User: Which surface of lysozyme does this minibinder cover?

Target: MKMSNEGKKVTKYFESLKLRAYPDPATGGKPWTIGYGHTGPDVYPGLAISQTRAEQLLDADLAKAEAEVNKYGHNLTQGQFDCLVDMVFNMGSGFIRPDNINGDFDDFVASGNKVEMRKRIPQFRMANGKVMKGLVRRRAANLALWDGKSGDEAIKLGVAAA

Starting binder: LDYSEYYGLGNKYFRKVVKGVISVLRSDPEIARRAVEAARTMPREEAAKVLKEIIEENEEKFRAAMDKLGLPRDYDPEDVINVIFFIVKEAEAQ

Co-folded model of the target and the binder:
Amino acid sequence: MKMSNEGKKVTKYFESLKLRAYPDPATGGKPWTIGYGHTGPDVYPGLAISQTRAEQLLDADLAKAEAEVNKYGHNLTQGQFDCLVDMVFNMGSGFIRPDNINGDFDDFVASGNKVEMRKRIPQFRMANGKVMKGLVRRRAANLALWDGKSGDEAIKLGVAAA
Amino acid sequence: LDYSEYYGLGNKYFRKVVKGVISVLRSDPEIARRAVEAARTMPREEAAKVLKEIIEENEEKFRAAMDKLGLPRDYDPEDVINVIFFIVKEAEAQ
């Protein structure tokens, strides 16, 4: 499966767009970032790209997340697939991989238990032991995608959640 | 049950907020001094109130730093407070 345009609307909203490369403010330099959160050896000081190129880079970066969800997911709807792809893009694929000893979510993914998966998607909202409101909002948008809402409605519900 | 310990520190949003806060603290030593003093010396609930005041008084600087990282839609002062506590704890653990 591939992420739908509705799913990409959510990813684009939460990642935002920058058409000029910018440095990591903590280092004053590398890693350089451009587009929708794209980093890599192809990003250097002074690089500028079109919106079309930014979307190509996003599609390439999303392809990695799509591959992980396709590898471990079972009989997903388009909305369910879009939800998981955005979550992988946001926080890596560890939560869906088999052998994840830090949680039970990968077990529900492996068994195709959509009810238990849906219950737990909002629980991926913490960093350093504290609820992050930006993650509450994004998970609510992800859950709206899971339920088959449009990208625009998912963003609206996400922003309103916190 | 939250899935915080494994998936939180590697989260792109969390890491960007950390980078944005570091940028502000490096650019303004008075903000850094006040924020670190509150986070180190006060009970967390009281420190959080002081940190909220610092963030509100300097909203333009914090918002500009987050905007540079592509986070204006995700920015939330409470997330900045939590990140300040994280940064201070990491510095003390060194």

Model: It covers a broad face that includes target residues Y13 to A26, the region around N90, and the loop and helix from A127 to R137. All structures and binding effects here are computed, not measured. Each mutant is made from, and compared with, the template, meaning the best design so far.

User: What does E78M do?

Model: E78M is predicted to diminish binding. In binder helix 4, E78 forms a salt bridge with target K133. Neutral methionine cannot keep that pairing, which may be why the mutant has no reliable bound pose.

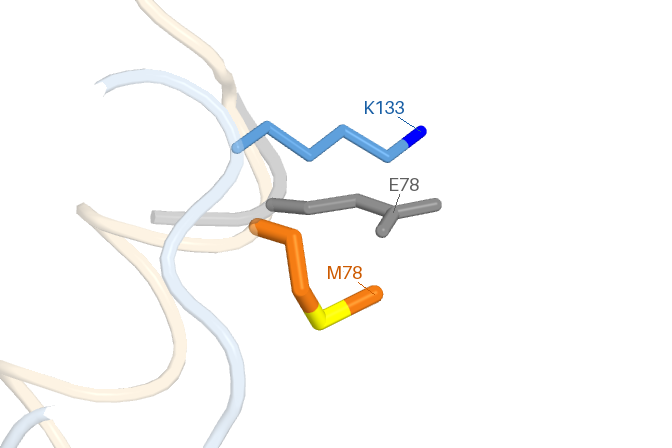
E78M is overlaid on the template's pose near target K133, with the old side chain gray, the new one orange and target residues blue. Here and below, any dashes link polar atoms that lie close in one sampled model; the discussion ignores those that don't recur across predictions.

User: And R44D?

Model: Predicted binding is reduced with R44D. Binder R44, in helix 3, lies against the similarly charged target K130, so an acid might seem attractive. Yet the mutant cannot be placed with confidence, and the contacts do not explain why.

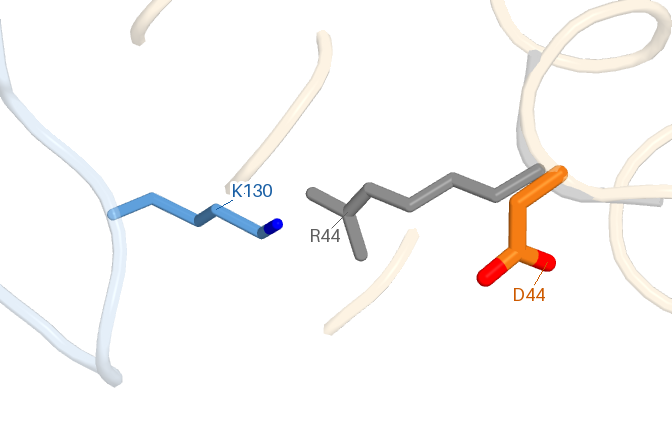
R44D is overlaid on the template's pose beside target K130.

User: How does F14R fare?

Model: F14R is inferior by the score. In binder helix 1, F14 rests against target A127, N128 and M132. Arginine yields no dependable pose, plausibly because this patch suits a nonpolar ring better than a charge.

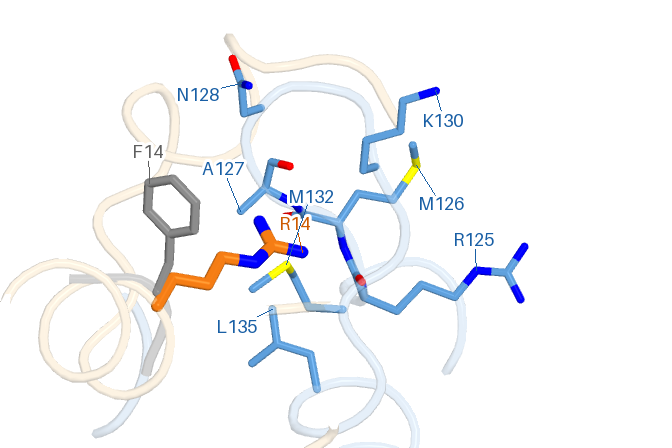
F14R is superimposed on the template near target A127, N128 and M132.

User: What about R26Q+D76E?

Model: The predicted effect of R26Q+D76E is negative. Binder R26, in helix 1, hydrogen-bonds to the backbone of target A26, while binder loop residue D76 pairs with target R137. Shortening the first and lengthening the second could disturb either link, but the pose is uncertain and the effects cannot be separated.

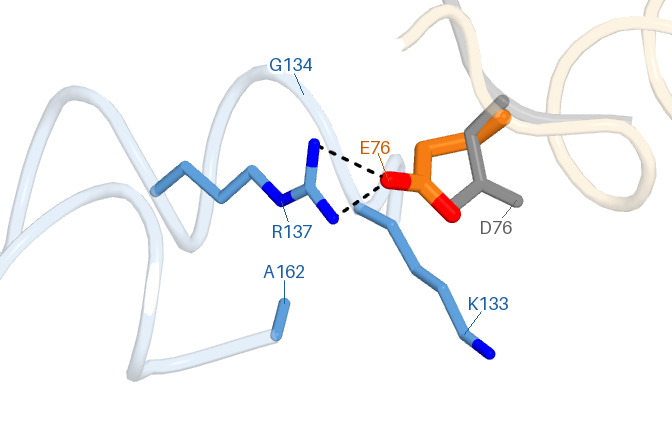
D76E is shown with target K133, G134, R137 and A162.

User: What happens with D67T?

Model: D67T is predicted to diminish binding. From binder helix 3, D67 makes a salt bridge and a backbone hydrogen bond with target K18. No clear pose emerges with threonine, perhaps because it lacks the complementary charge.

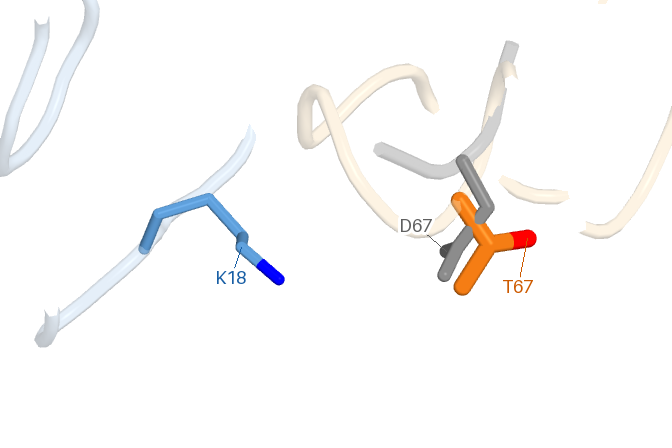
D67T appears beside target K18.

User: And S4R?

Model: S4R is inferior by the score. S4, in the binder's opening loop, has no consistent target contact, and the mutant's placement is unresolved, so the contacts offer no explanation.

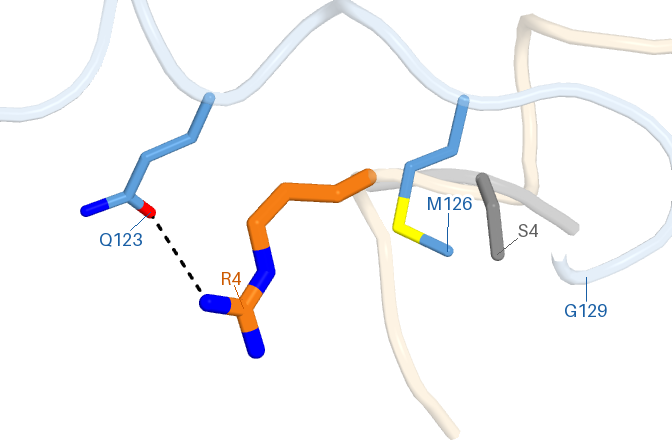
S4R is drawn with target Q123, M126 and G129.

User: How does G8L compare?

Model: With G8L, predicted binding is reduced. Binder loop residue G8 only grazes target M126 and A127. Leucine gives no trustworthy pose; the loop may need glycine's small size or backbone freedom.

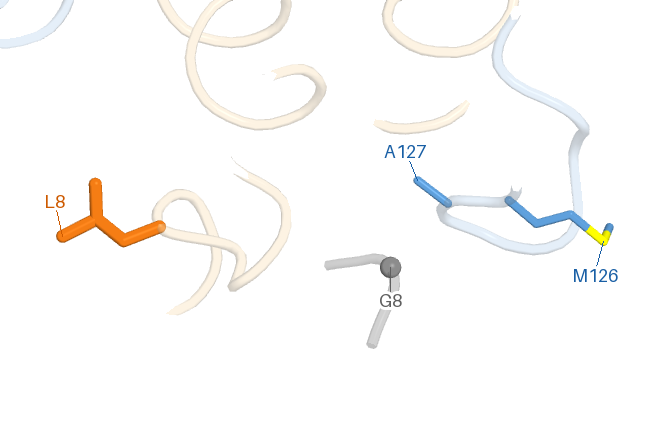
G8L is laid over the template's pose near target M126 and A127.

User: What does N11H do?

Model: The predicted effect of N11H is negative. Just before binder helix 1, N11 hydrogen-bonds to target N90 and touches L135. Histidine leaves the pose in doubt, possibly because its bulkier ring cannot reproduce the amide's bonding geometry.

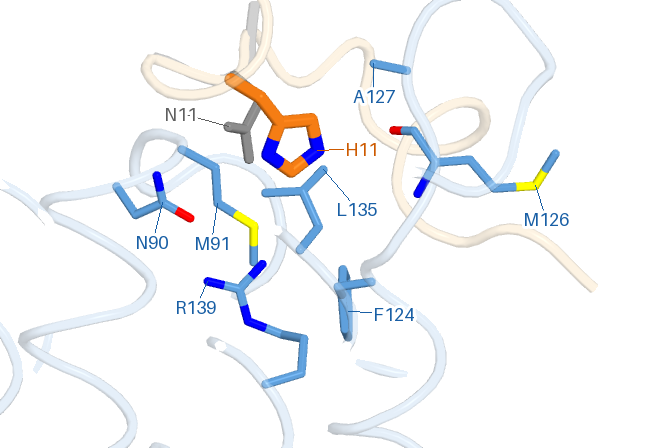
N11H is shown among target residues including N90, M91 and L135.

User: What about L69Y?

Model: L69Y is predicted to boost binding, and this mutant becomes the template. In binder helix 3, tyrosine keeps leucine's packing against target Y22 and P25, though a backbone hydrogen bond to Y22 goes. An aromatic side chain may fit those two rings better.

Shifts elsewhere could also contribute: binder I22 reaches target P25, and binder D74 gains hydrogen bonds to target Y13 and R137, although binder K19 loses its salt bridge with target D24.

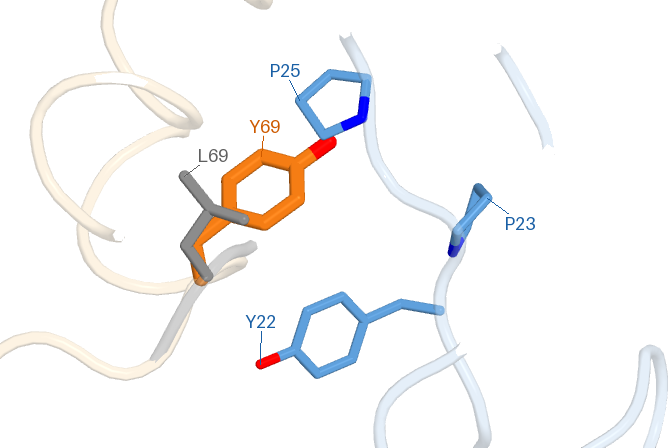
L69Y appears with target Y22, P23 and P25.

User: And F14Q?

Model: Predicted binding is greatly reduced by F14Q. The binder's ring against target A127, N128 and M132 gives way to a polar amide, and no convincing pose remains. Together with the arginine result, this suggests the patch needs hydrophobic packing, and that avoiding a charge is not enough.

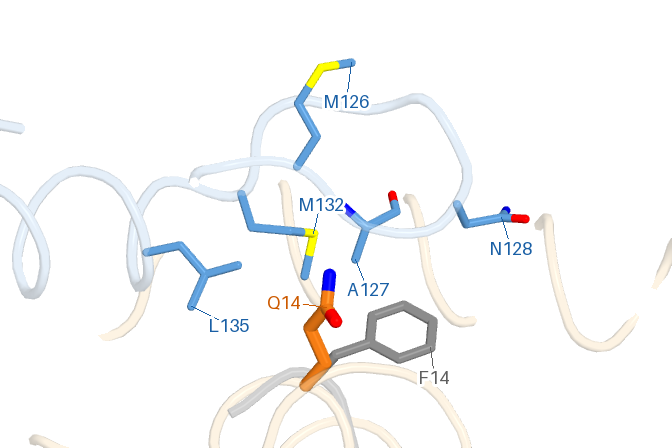
F14Q is overlaid on the template's pose near target A127, N128 and M132.

User: How does P72Y fare?

Model: P72Y is far inferior by the score. Binder loop residue P72 nestles against target Y13 and F14, whereas the mutant cannot be placed reliably. Tyrosine may be too large, or the loop may depend on proline's rigidity.

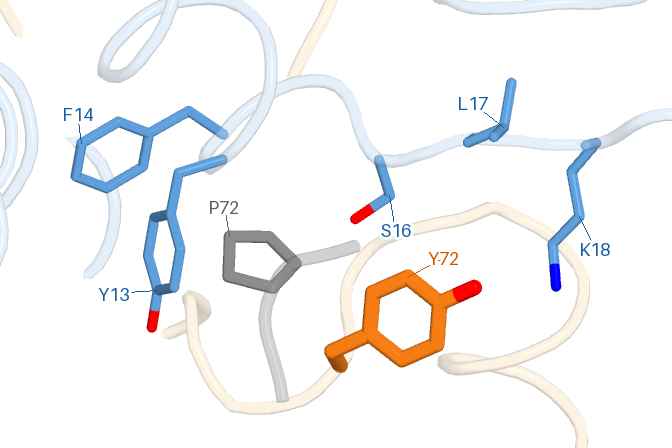
P72Y is superimposed on the template near target Y13, F14 and S16.

User: What happens with K12R?

Model: K12R is predicted to boost binding greatly and is carried forward. In binder helix 1, lysine touches target F89 and shares a backbone hydrogen bond with N90. Arginine keeps both, packs against target E15 and N90, forms a salt bridge with E15, and hydrogen-bonds to the backbones of G37 and F89. The charge is the same, so the gain probably comes from the broad guanidinium group, which donates hydrogen bonds in several directions.

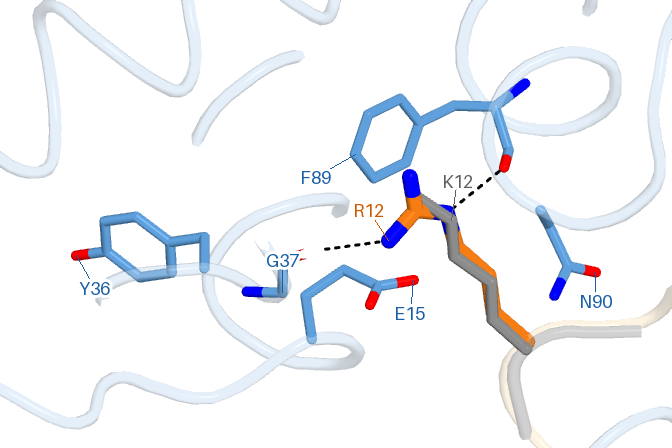
K12R is drawn with target E15, Y36, G37, F89 and N90.

User: What about N11P+K68Q?

Model: The predicted effect of N11P+K68Q is strongly negative. Proline removes the binder amide facing target N90 and restricts the backbone, while binder K68, in helix 3, only brushes target K18 and Y22. Proline is the likelier cause, but the pose is unclear and neither replacement is tested alone.

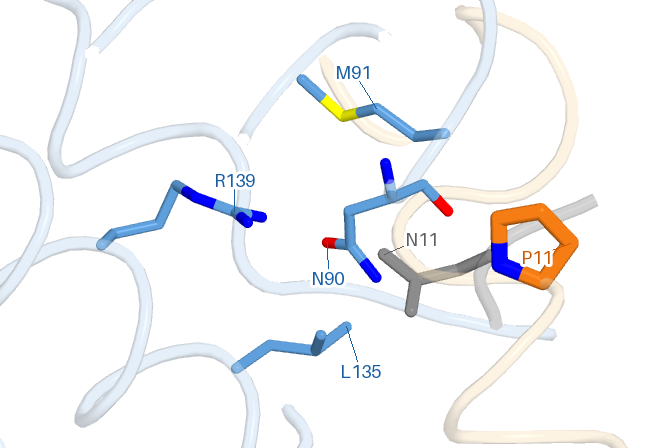
N11P is shown with target N90, M91, L135 and R139.

User: How does Y69W compare?

Model: Y69W is predicted to diminish binding. Tryptophan still meets target P25 but trades Y22 for P23. Binder I22 loses target P25 and binder G70 loses its hydrogen bond to target S16, although binder K19 regains target D24. Tyrosine seems to fill this site better than leucine, while the larger indole may displace its neighbors.

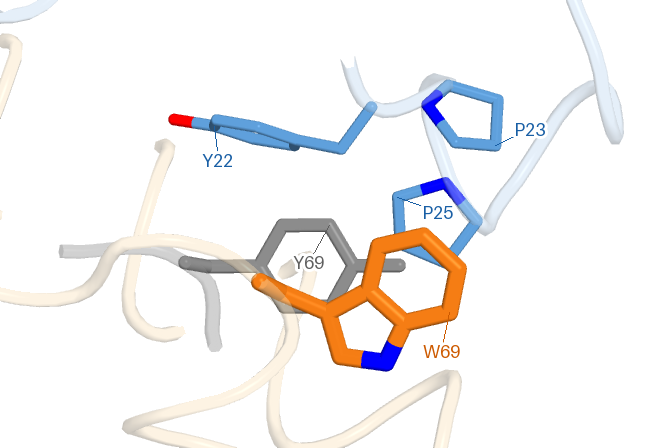
Y69W appears beside target Y22, P23 and P25.

User: And Y3T+S23M?

Model: Y3T+S23M is inferior by the score. Binder loop residue Y3 hydrogen-bonds to target D104 and Q123 and lies against R120 and F124; threonine instead touches target N102 and G103. Binder position 23, in helix 1, only skims target P25 before and after. Losing the aromatic contacts may be the cost, though the pair does not isolate it.

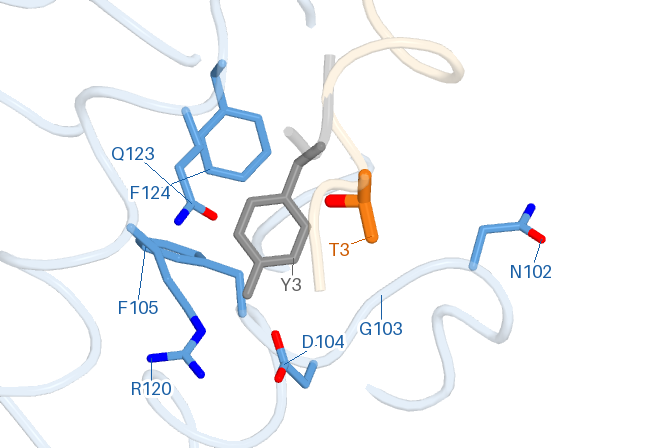
Y3T is drawn among target residues including N102, G103, D104, R120 and F124.

User: What does K68L+R73P do?

Model: Predicted binding is improved by K68L+R73P, and both replacements join the template. Binder L68, like the lysine, hardly reaches target K18 and Y22. In the following binder loop, R73 has no stable contact, whereas P73 lightly touches target Y13 and binder D74 now packs there too. Binder Y7 loses its hydrogen bond to target N100. Proline may steady the loop, but neither replacement can take sole credit.

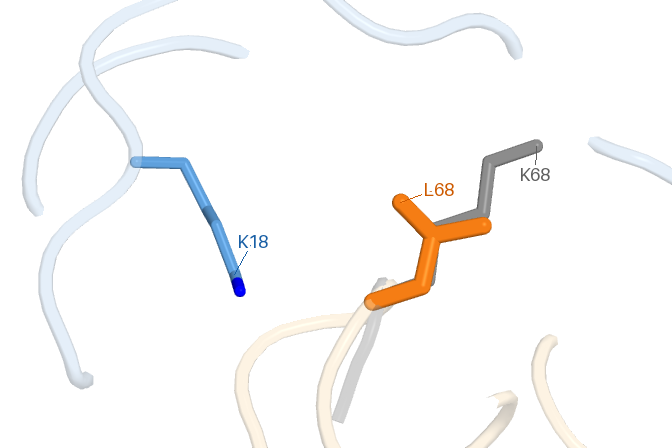
K68L is shown near target K18.

User: How does D76F fare?

Model: D76F is superior by the score and enters the template. The binder loop's aspartate touches target K133 and forms a salt bridge with R137. Phenylalanine gives up that bridge but packs across target K133, G134, R137 and A162. Lysine and arginine have long hydrocarbon stems, and covering them may be worth more than an exposed charge pair. Meanwhile, the backbone hydrogen bond to target S16 passes from binder G70 to L71.

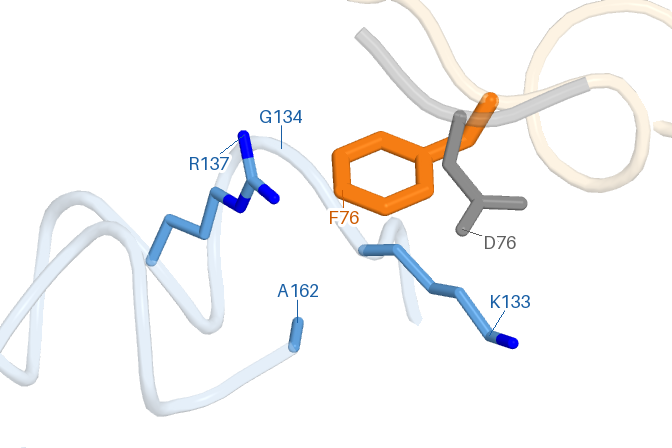
D76F appears with target K133, G134, R137 and A162.

User: What about F86S?

Model: The predicted effect of F86S is negative. In binder helix 4, F86 leans on target N128. Serine hydrogen-bonds to it instead, and binder F14 loses contact with target M132. The new bond apparently does not repay the lost packing.

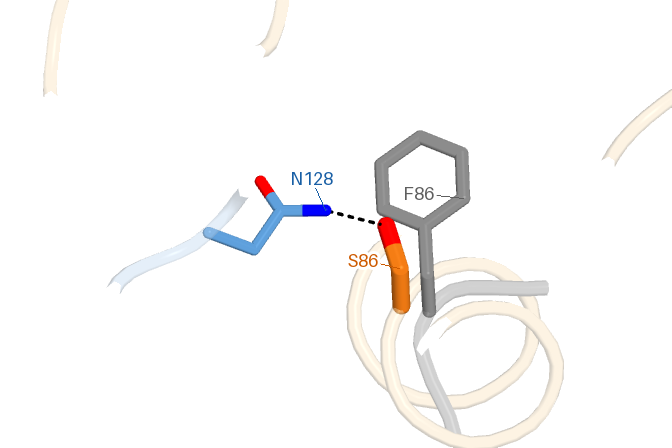
F86S is drawn beside target N128.

User: Which design ranks highest overall?

Model: The one carrying K12R+K68L+L69Y+R73P+D76F, which is far superior to the start by the score and has a confidently predicted interface.

Final binder: LDYSEYYGLGNRYFRKVVKGVISVLRSDPEIARRAVEAARTMPREEAAKVLKEIIEENEEKFRAAMDLYGLPPDYFPEDVINVIFFIVKEAEAQ

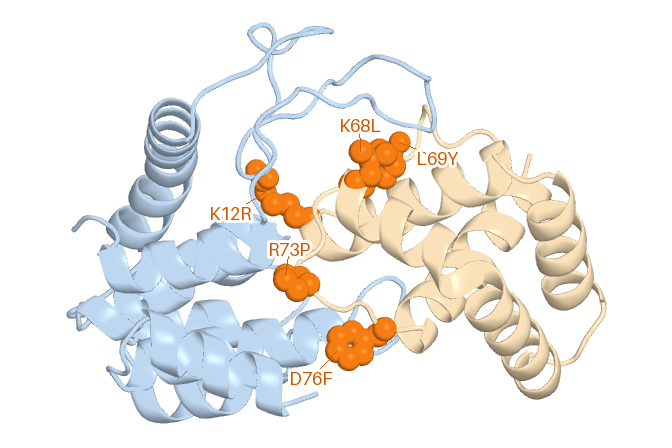
The whole final complex shows the target in pale blue and the binder in pale orange, with side chains that differ from the start as orange spheres.

User: What does this target want from a binder?

Model: The predictions favor a polar center flanked by rings. At the center, binder R12 engages target E15 and nearby backbone, while binder N11 offers a small amide to target N90. On one flank, binder Y13, F14, F76 and F86 supply aromatic packing along target A127 to R137. On the other, binder Y69 covers target Y22 and P25, and compact prolines at binder 72 and 73 meet target Y13. Acids are favored at binder 67 and 78, opposite target K18 and K133.

The predictions disfavor polar replacements for binder F14 and F86, bulky residues at 8 and 72, tryptophan at 69, histidine at 11, arginine at 4 and aspartate at 44. A basic target residue does not always call for an acid: at binder 76, a ring lying across target K133 and R137 is preferred.